The target is the Fervidolysin-like N-terminal prodomain domain-containing protein from Nitrospira sp.

Target sequence: MTTPHAFDPSKKSLPPRFAPNEVLVKFKDRVSPERIAAILKDNRTDVITELRRERLYHVRILDDRSVESAITRLISYREVEYAEPNYLYETQK

Starting minibinder sequence: QEYRTVHFDTPPGYDKDVYVRFKDGKVYIEVYDKDGNYNEYIFDEYPEDDDELIELVDEILEEEAQ

The predicted pose of the binder on its target:
């Protein structure tokens, strides 16, 4: 179930922007760090940030694939819980 | 999906990355510095809209800068 309408970060008054060569990918529990590294290497991605609470990896796509293509391949692994674009929000000081 | 992650990539004037995650009715905001250290802020209610989320992140970054 998605969050309530008033808070859906994928639905703004303007189209959401996302980084064109970045993905957030979450791995299921009990997937070893070695297996995660192997999957990310096989998918030609490089880790920008590992979010410590969630086995969630912010990665850069190293080849010229689209975010959609990279996501499609990543979610084909049984070890991957989900993958999504790196949706970008901005603040102004 | 029941929750999503959004990223504030190096907000202007701050040398930080902010990731906001939604899980189980809670909002987890992690603020990473360039060295990989981070602070975590947990809220029990979802913001009403994108503008409220953005304002919340601004407030957190202003507090960290003091």
């Amino acid at each position: 179930m998605t969050t309530p309408h008033a808070f859906d970060p994928s639905k703004k008054s303007l189209p959401p922007r996302f980084a064109p060569n970045e993905v957030l990918v979450k791995f299921k529990d009990r997937v070893s760090p070695e297996r995660i590294a192997a999957i990310l290497k096989d998918n030609r991605t490089d880790v920008i940030t590992e979010l410590r609470r969630e086995r969630l990896y912010h990665v850069r796509i190293l080849d010229d694939r689209s975010v959609e293509s990279a996501i499609t391949r990543l979610i084909s692994y049984r070890e991957v819980e989900y993958a999504e674009p790196n949706y970008l929000y901005e603040t102004q000081k | 999906q029941e929750y999503r992650t959004v990223h504030f990539d190096t907000p202007p004037g701050y040398d930080k990355d902010v990731y906001v995650r939604f899980k189980d009715g809670k909002v987890y905001i992690e603020v990473y510095d360039k060295d990989g250290n981070y602070n975590e802020y947990i809220f029990d209610e979802y913001p009403e809209d994108d503008d409220e989320l953005i304002e919340l992140v601004d407030e957190i970054l202003e507090e960290e800068a003091q």

All structures and binding effects below are predictions from evaluating modelled interfaces, not measurements.

Trial 1 replaces F with Q at position 8, in the binder's first strand, where the ring rests against target Y89, E90 and T91. When this replacement is introduced, the predicted complex is weaker than that of the starting design, which remains the reference (the best design so far). Q8 cannot be placed reliably; a flexible, polar amide probably substitutes poorly for a broad nonpolar face.

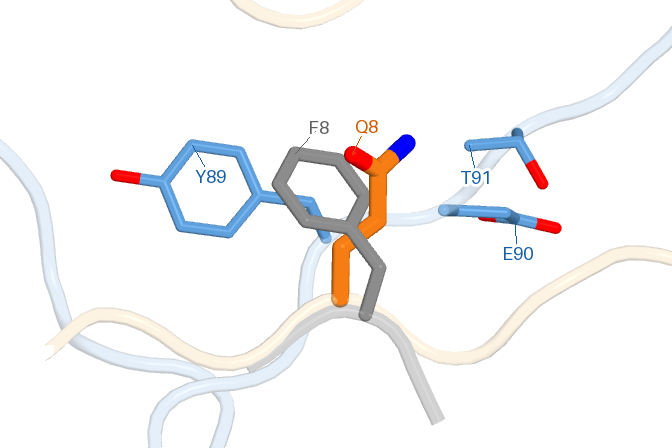
F to Q at binder position 8 beside target Y89, E90 and T91, with the old side chain gray, the new one orange and target residues blue. Throughout, dashed lines are the polar contacts of just the one model drawn; the text counts only contacts that most of the models share.

Trial 2 changes E to R at position 48, a loop residue that grazes target A6 and F7. If this replacement is made, predicted binding stays put, and the reference is kept. R48 only brushes target D8, while binder Y32 leaves target T49. The side chain seems too loosely engaged here for its charge to matter.

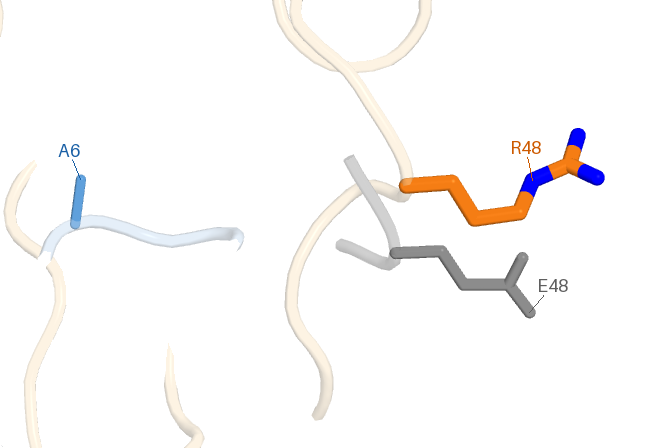
E to R at binder position 48, with target A6.

Trial 3 changes V to N at position 57, a helix residue in marginal contact with target T91. Against the reference, the variant is predicted to bind more weakly. No dependable pose emerges, but asparagine is polar and poorly suited to helices, so it may unsettle the binder's own packing.

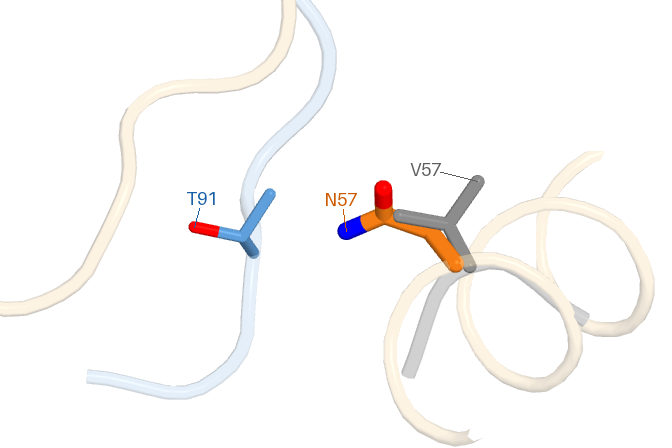
V to N at binder position 57, with target T91.

Trial 4 combines E to F at position 2 with Y to E at position 3, loop residues with no lasting target contact. With both replacements, the binder is expected to hold the target less firmly. The new residues have no well-defined placement, and the loss cannot be assigned to either.

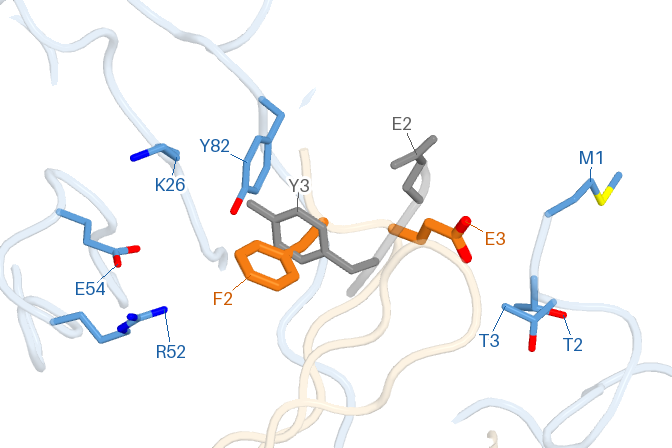
E to F at binder position 2 and Y to E at position 3, with target residues including K26, R52, E54 and Y82.

Trial 5 changes V to M at position 6, where the first strand lies against target Y89. Carrying methionine, the binder is predicted to attach less firmly. The resulting geometry is uncertain. Valine's β-branching favors a strand, and a long, flexible side chain may give up that support.

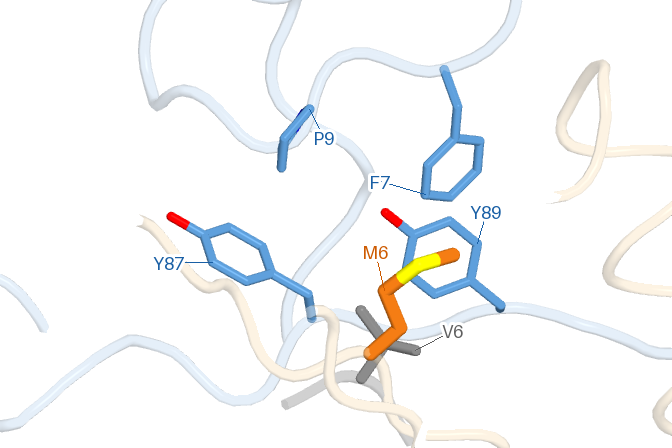
V to M at binder position 6, with target F7, P9, Y87 and Y89.

Trial 6 makes two helix replacements, D to G at position 50 and D to E at position 58. D50 touches target K12 and Y89 and hydrogen-bonds to the latter, while D58 touches target T91. When both are introduced, the modelled complex is tighter, and this variant becomes the reference.

The G50 backbone hydrogen-bonds to target S13, and the longer E58 keeps target T91 while bonding to the backbone of target Q92. Binder Y3 gains a backbone-to-backbone hydrogen bond with target F7, and binder D49 meets target K12 and S13, although binder Y32 loses target L51. Removing the side chain at position 50 may let the target's N-terminal loop settle closer, but this trial does not separate the two replacements.

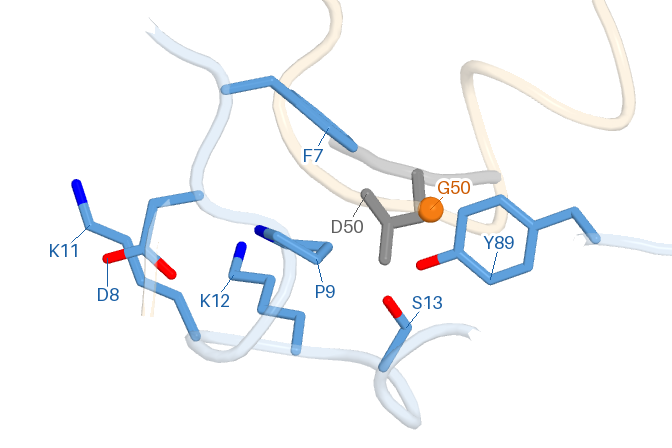
D to G at binder position 50, with target residues including F7, K12, S13 and Y89.

Trial 7 changes E to W at position 2, which now sits against target A6. If tryptophan is placed here, predicted binding goes down sharply. W2 has no trustworthy pose, so contacts offer no explanation. A bulky aromatic may suit this loop position poorly, which would also fit trial 4.

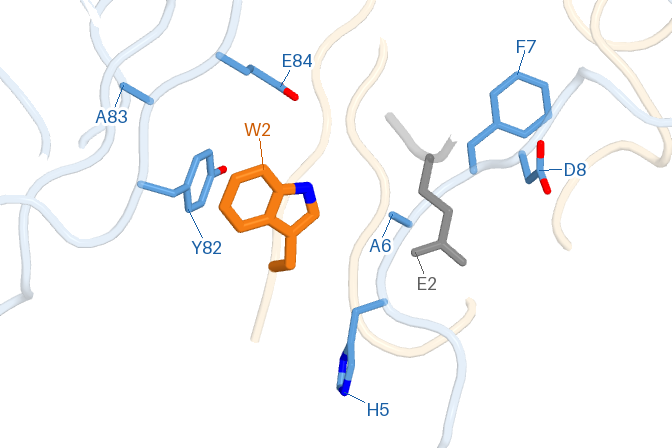
E to W at binder position 2, with the variant laid onto the reference pose near target H5, A6, F7 and E84.

Trial 8 changes V to I at position 6, the strand residue against target Y89. Compared with the reference, the variant is predicted to bind more tightly, and it takes over as the reference. I6 touches both Y89 and F7 of the target. Binder Y46 gains a hydrogen bond to the backbone of target P4, while binder D49 leaves target S13. Isoleucine likely helps by adding nonpolar reach while keeping the β-branching that methionine lacks.

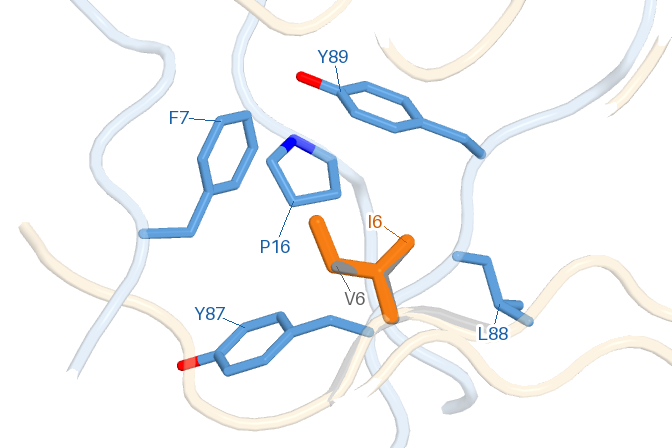
V to I at binder position 6, with target F7, P16, Y87, L88 and Y89.

Trial 9 changes G back to D at position 50, whose backbone bonds to target S13. With aspartate restored, the binder is expected to hold the target far less firmly. D50 touches target F7 and Y89, and both it and binder Y3 hydrogen-bond to Y89. However, binder E2 loses target A6, and binder D49 loses target K12. This reversal isolates the value of glycine, and suggests that a close fit to the target's N-terminal loop outweighs the added bonds.

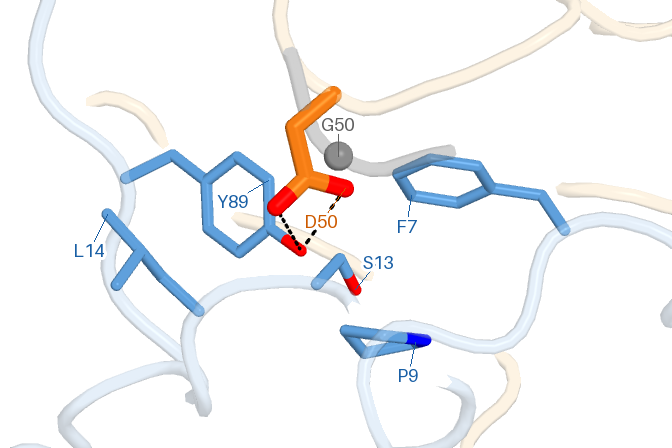
G to D at binder position 50, with target F7, P9, S13, L14 and Y89.

Trial 10 changes D to Y at position 24, in a loop that skims target T3, P4 and H5. Carrying tyrosine, the binder is predicted to attach with about equal firmness, so the reference stands. Y24 lies against target H5, while binder R21 loses target L51. The new contact may be too peripheral to count, or the changes may cancel.

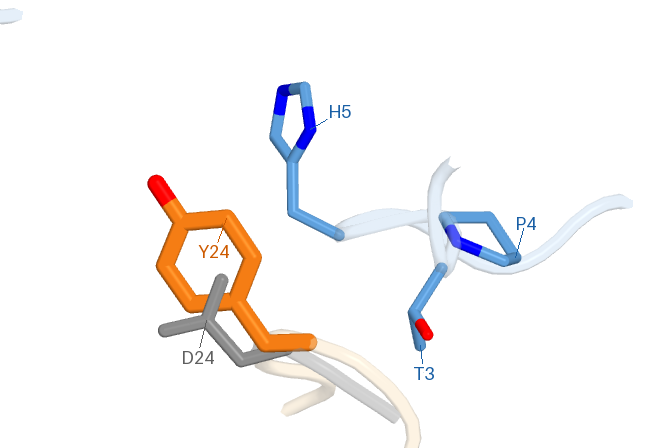
D to Y at binder position 24, with target T3, P4 and H5.

Trial 11 changes F to L at position 8, the ring against target Y89, E90 and T91. When leucine is introduced, the computed complex is much weaker, and the new residue has no settled placement. Since glutamine also loses ground here, the site probably needs phenylalanine's size and flat shape as well as its hydrophobicity.

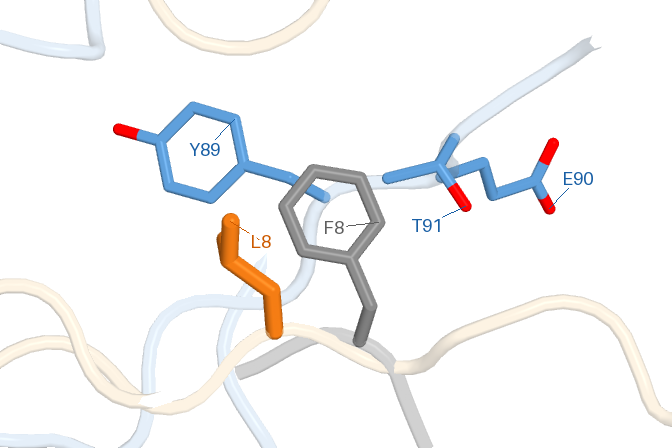
F to L at binder position 8, with target Y89, E90 and T91.

Trial 12 pairs P to S at position 12 with G to D at position 50. The loop proline touches target K93, and the glycine bonds to target S13. If both replacements are made, predicted binding falls steeply. Neither new residue can be positioned with confidence. Aspartate alone causes a large loss in trial 9, so the effect of serine remains unknown.

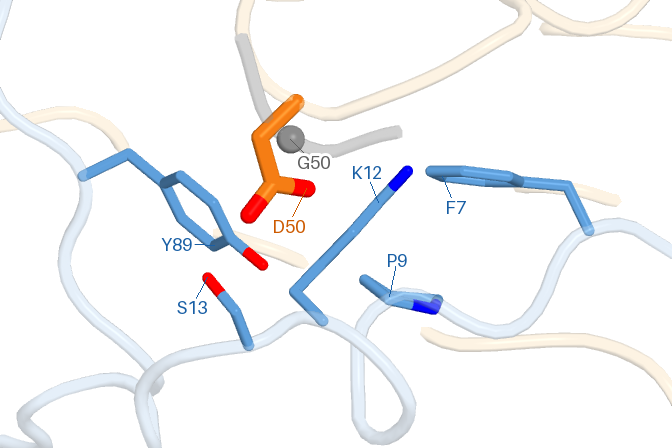
G to D at binder position 50, with target F7, P9, K12, S13 and Y89.

Trial 13 combines I to R at position 6 with F to L at position 8. I6 touches target F7 and Y89, and F8 spans target Y89 to T91. Relative to the reference, the variant is predicted to bind far more weakly, and its pose is unresolved. A charge among aromatic rings is plausibly costly, but leucine alone could account for the result.

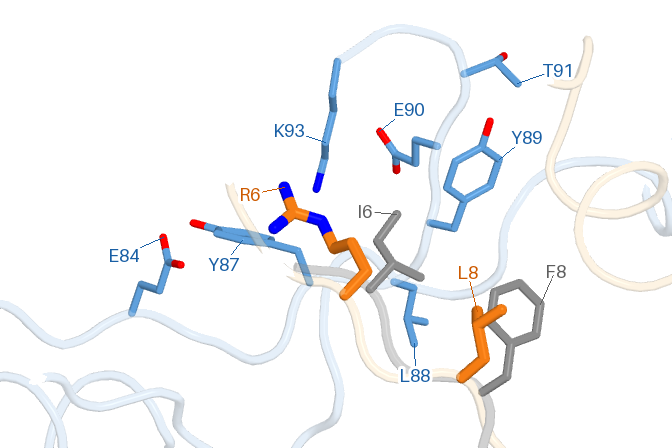
I to R at binder position 6 and F to L at position 8, with target residues including Y87, Y89, E90 and T91.

Trial 14 changes L to Y at position 61, a helix residue just reaching target T91. With tyrosine, the modelled binder holds the target less firmly. Y61 makes fuller contact with T91, and binder Y32 and G36 gain hydrogen bonds to target R52. However, binder P11 loses target T91, binder R4 loses its backbone bond to target E84, and binder D9 approaches the like-charged target E90. The larger ring may shift the interface at a net cost.

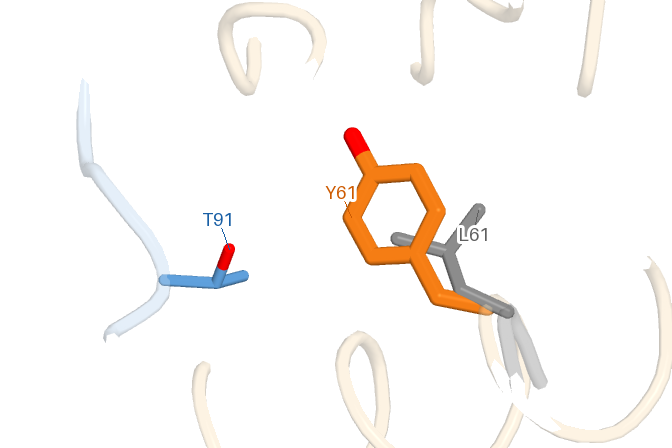
L to Y at binder position 61, with target T91.

Trial 15 changes D to Q at position 9, a first-strand residue lightly touching target L88. Carrying glutamine, the binder is expected to attach less firmly. Q9 only grazes target Y89 and T91. Binder I6 gains target Y87, but binder F8, P11 and R21 lose target E90, T91 and L51, respectively. The cost may lie in disturbing these other contacts.

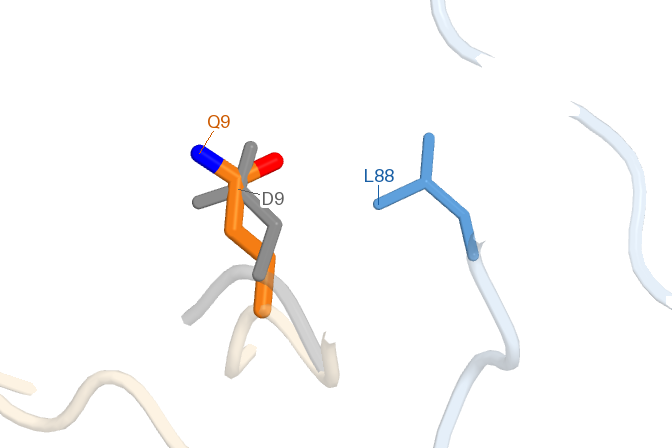
D to Q at binder position 9, with target L88.

Trial 16 changes Y to W at position 3, which pairs its backbone with target F7 and rests its ring on target P9, P16 and Y87. When tryptophan is introduced, the predicted complex is weaker. W3 keeps the ring contacts and adds target D8, but the backbone bond disappears. Binder G50 and D51 gain contacts with target P9 and S13, respectively, while binder R21 loses target L51. The larger ring probably pulls the backbone out of alignment.

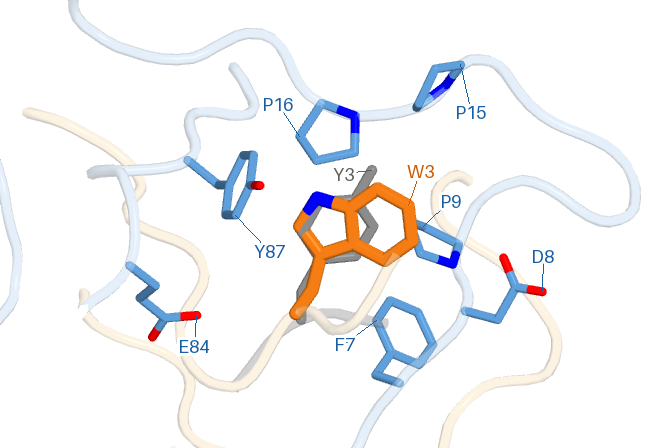
Y to W at binder position 3, with target residues including F7, D8, P9, P16 and Y87.

Trial 17 changes N to G at position 37, a fourth-strand residue without persistent target contact. If this replacement is made, predicted binding goes up, and the variant becomes the reference. G37 also stays clear of the target, but binder Y32 gains a hydrogen bond to the backbone of target R52, and binder R21 loses target L51. Glycine may let the nearby strands adjust. The same bond appears in the unfavorable trial 14, so it is at most a partial explanation.

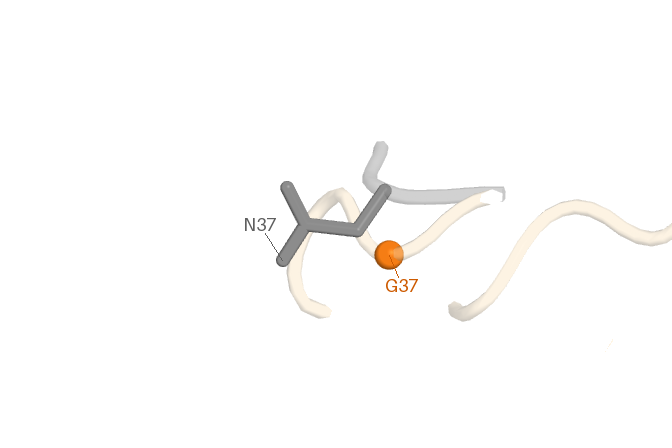
N to G at binder position 37, with no target residue close enough to draw.

Trial 18 changes V to L at position 27, a third-strand residue that does not steadily engage the target. The variant and the reference are predicted to bind about equally, and the reference is retained. L27 makes no lasting target contact either. Binder E40 loses its packing and salt bridge with target R53, suggesting that this pairing is dispensable.

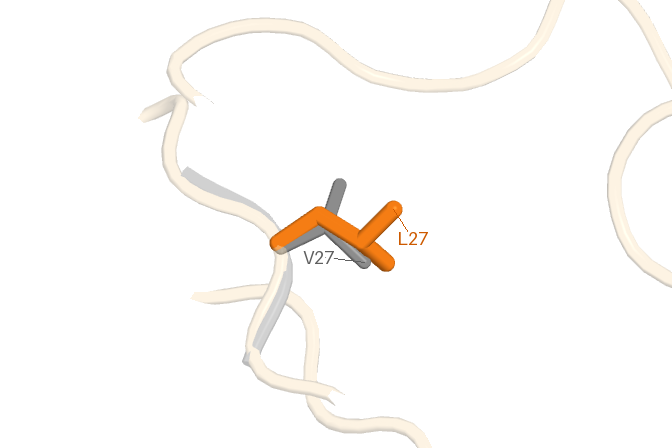
V to L at binder position 27, with no target residue in drawing range.

Trial 19 combines V to L at position 27 with P to S at position 11, a loop residue against target T91. With both replacements, the binder is expected to hold the target about as firmly, and neither is kept. Neither new residue has a stable target contact, and binder E40 no longer lies against target R53. Binder Y14 now meets target T91, possibly standing in for the proline, while binder I6 and D49 gain target Y87 and S13, respectively.

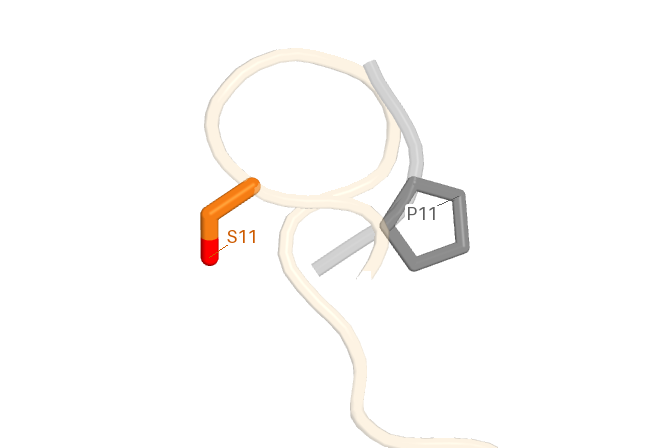
P to S at binder position 11, with the old binder laid onto the new pose and no target residue near enough to draw.

The best design is the trial 17 variant, which carries V to I at position 6, N to G at position 37, D to G at position 50 and D to E at position 58. Its interface is modelled with confidence, and its predicted binding is far better than that of the starting design.

Final sequence: QEYRTIHFDTPPGYDKDVYVRFKDGKVYIEVYDKDGGYNEYIFDEYPEDGDELIELVEEILEEEAQ

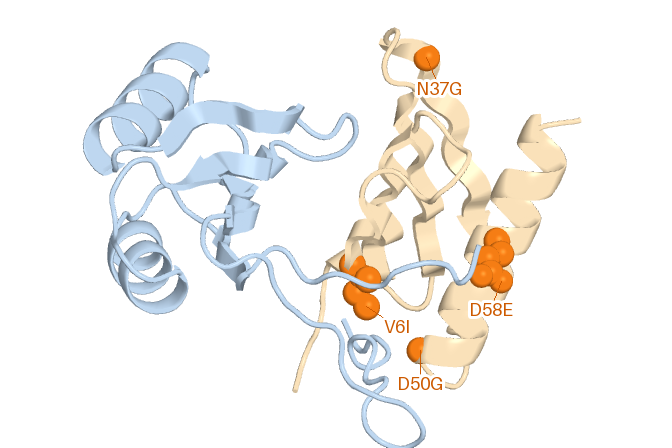
The whole final complex, with the target pale blue, the binder pale orange and the side chains that differ from the start as orange spheres.

The predictions favor a binder whose first strand runs along target E84 to T91, held by backbone hydrogen bonds from binder R4 and T5 to target E84 and from binder H7 to target Y87 and Y89. Position 8 is best served by phenylalanine's flat ring, and position 6 by a β-branched nonpolar residue that reaches both target F7 and Y89. Against the target's N-terminal loop, the models favor tyrosine at binder position 3 and glycine at position 50, with binder F22, Y46, P47 and L53 gathered around target F7.

Other modelled contacts, not tested individually, include hydrogen bonds from binder Y19 to target T49 and H58 and from binder E58 to target Q92, and salt bridges from binder R21 and K23 to target E54. Glycine at position 37 appears to help indirectly. Within the binder, the predictions argue against aspartate at position 50, leucine or glutamine at 8, methionine at 6, tryptophan at 2 or 3, glutamine at 9, asparagine at 57 and tyrosine at 61. Overall, they favor preserving backbone hydrogen bonds and a close fit over adding bulk for an extra contact.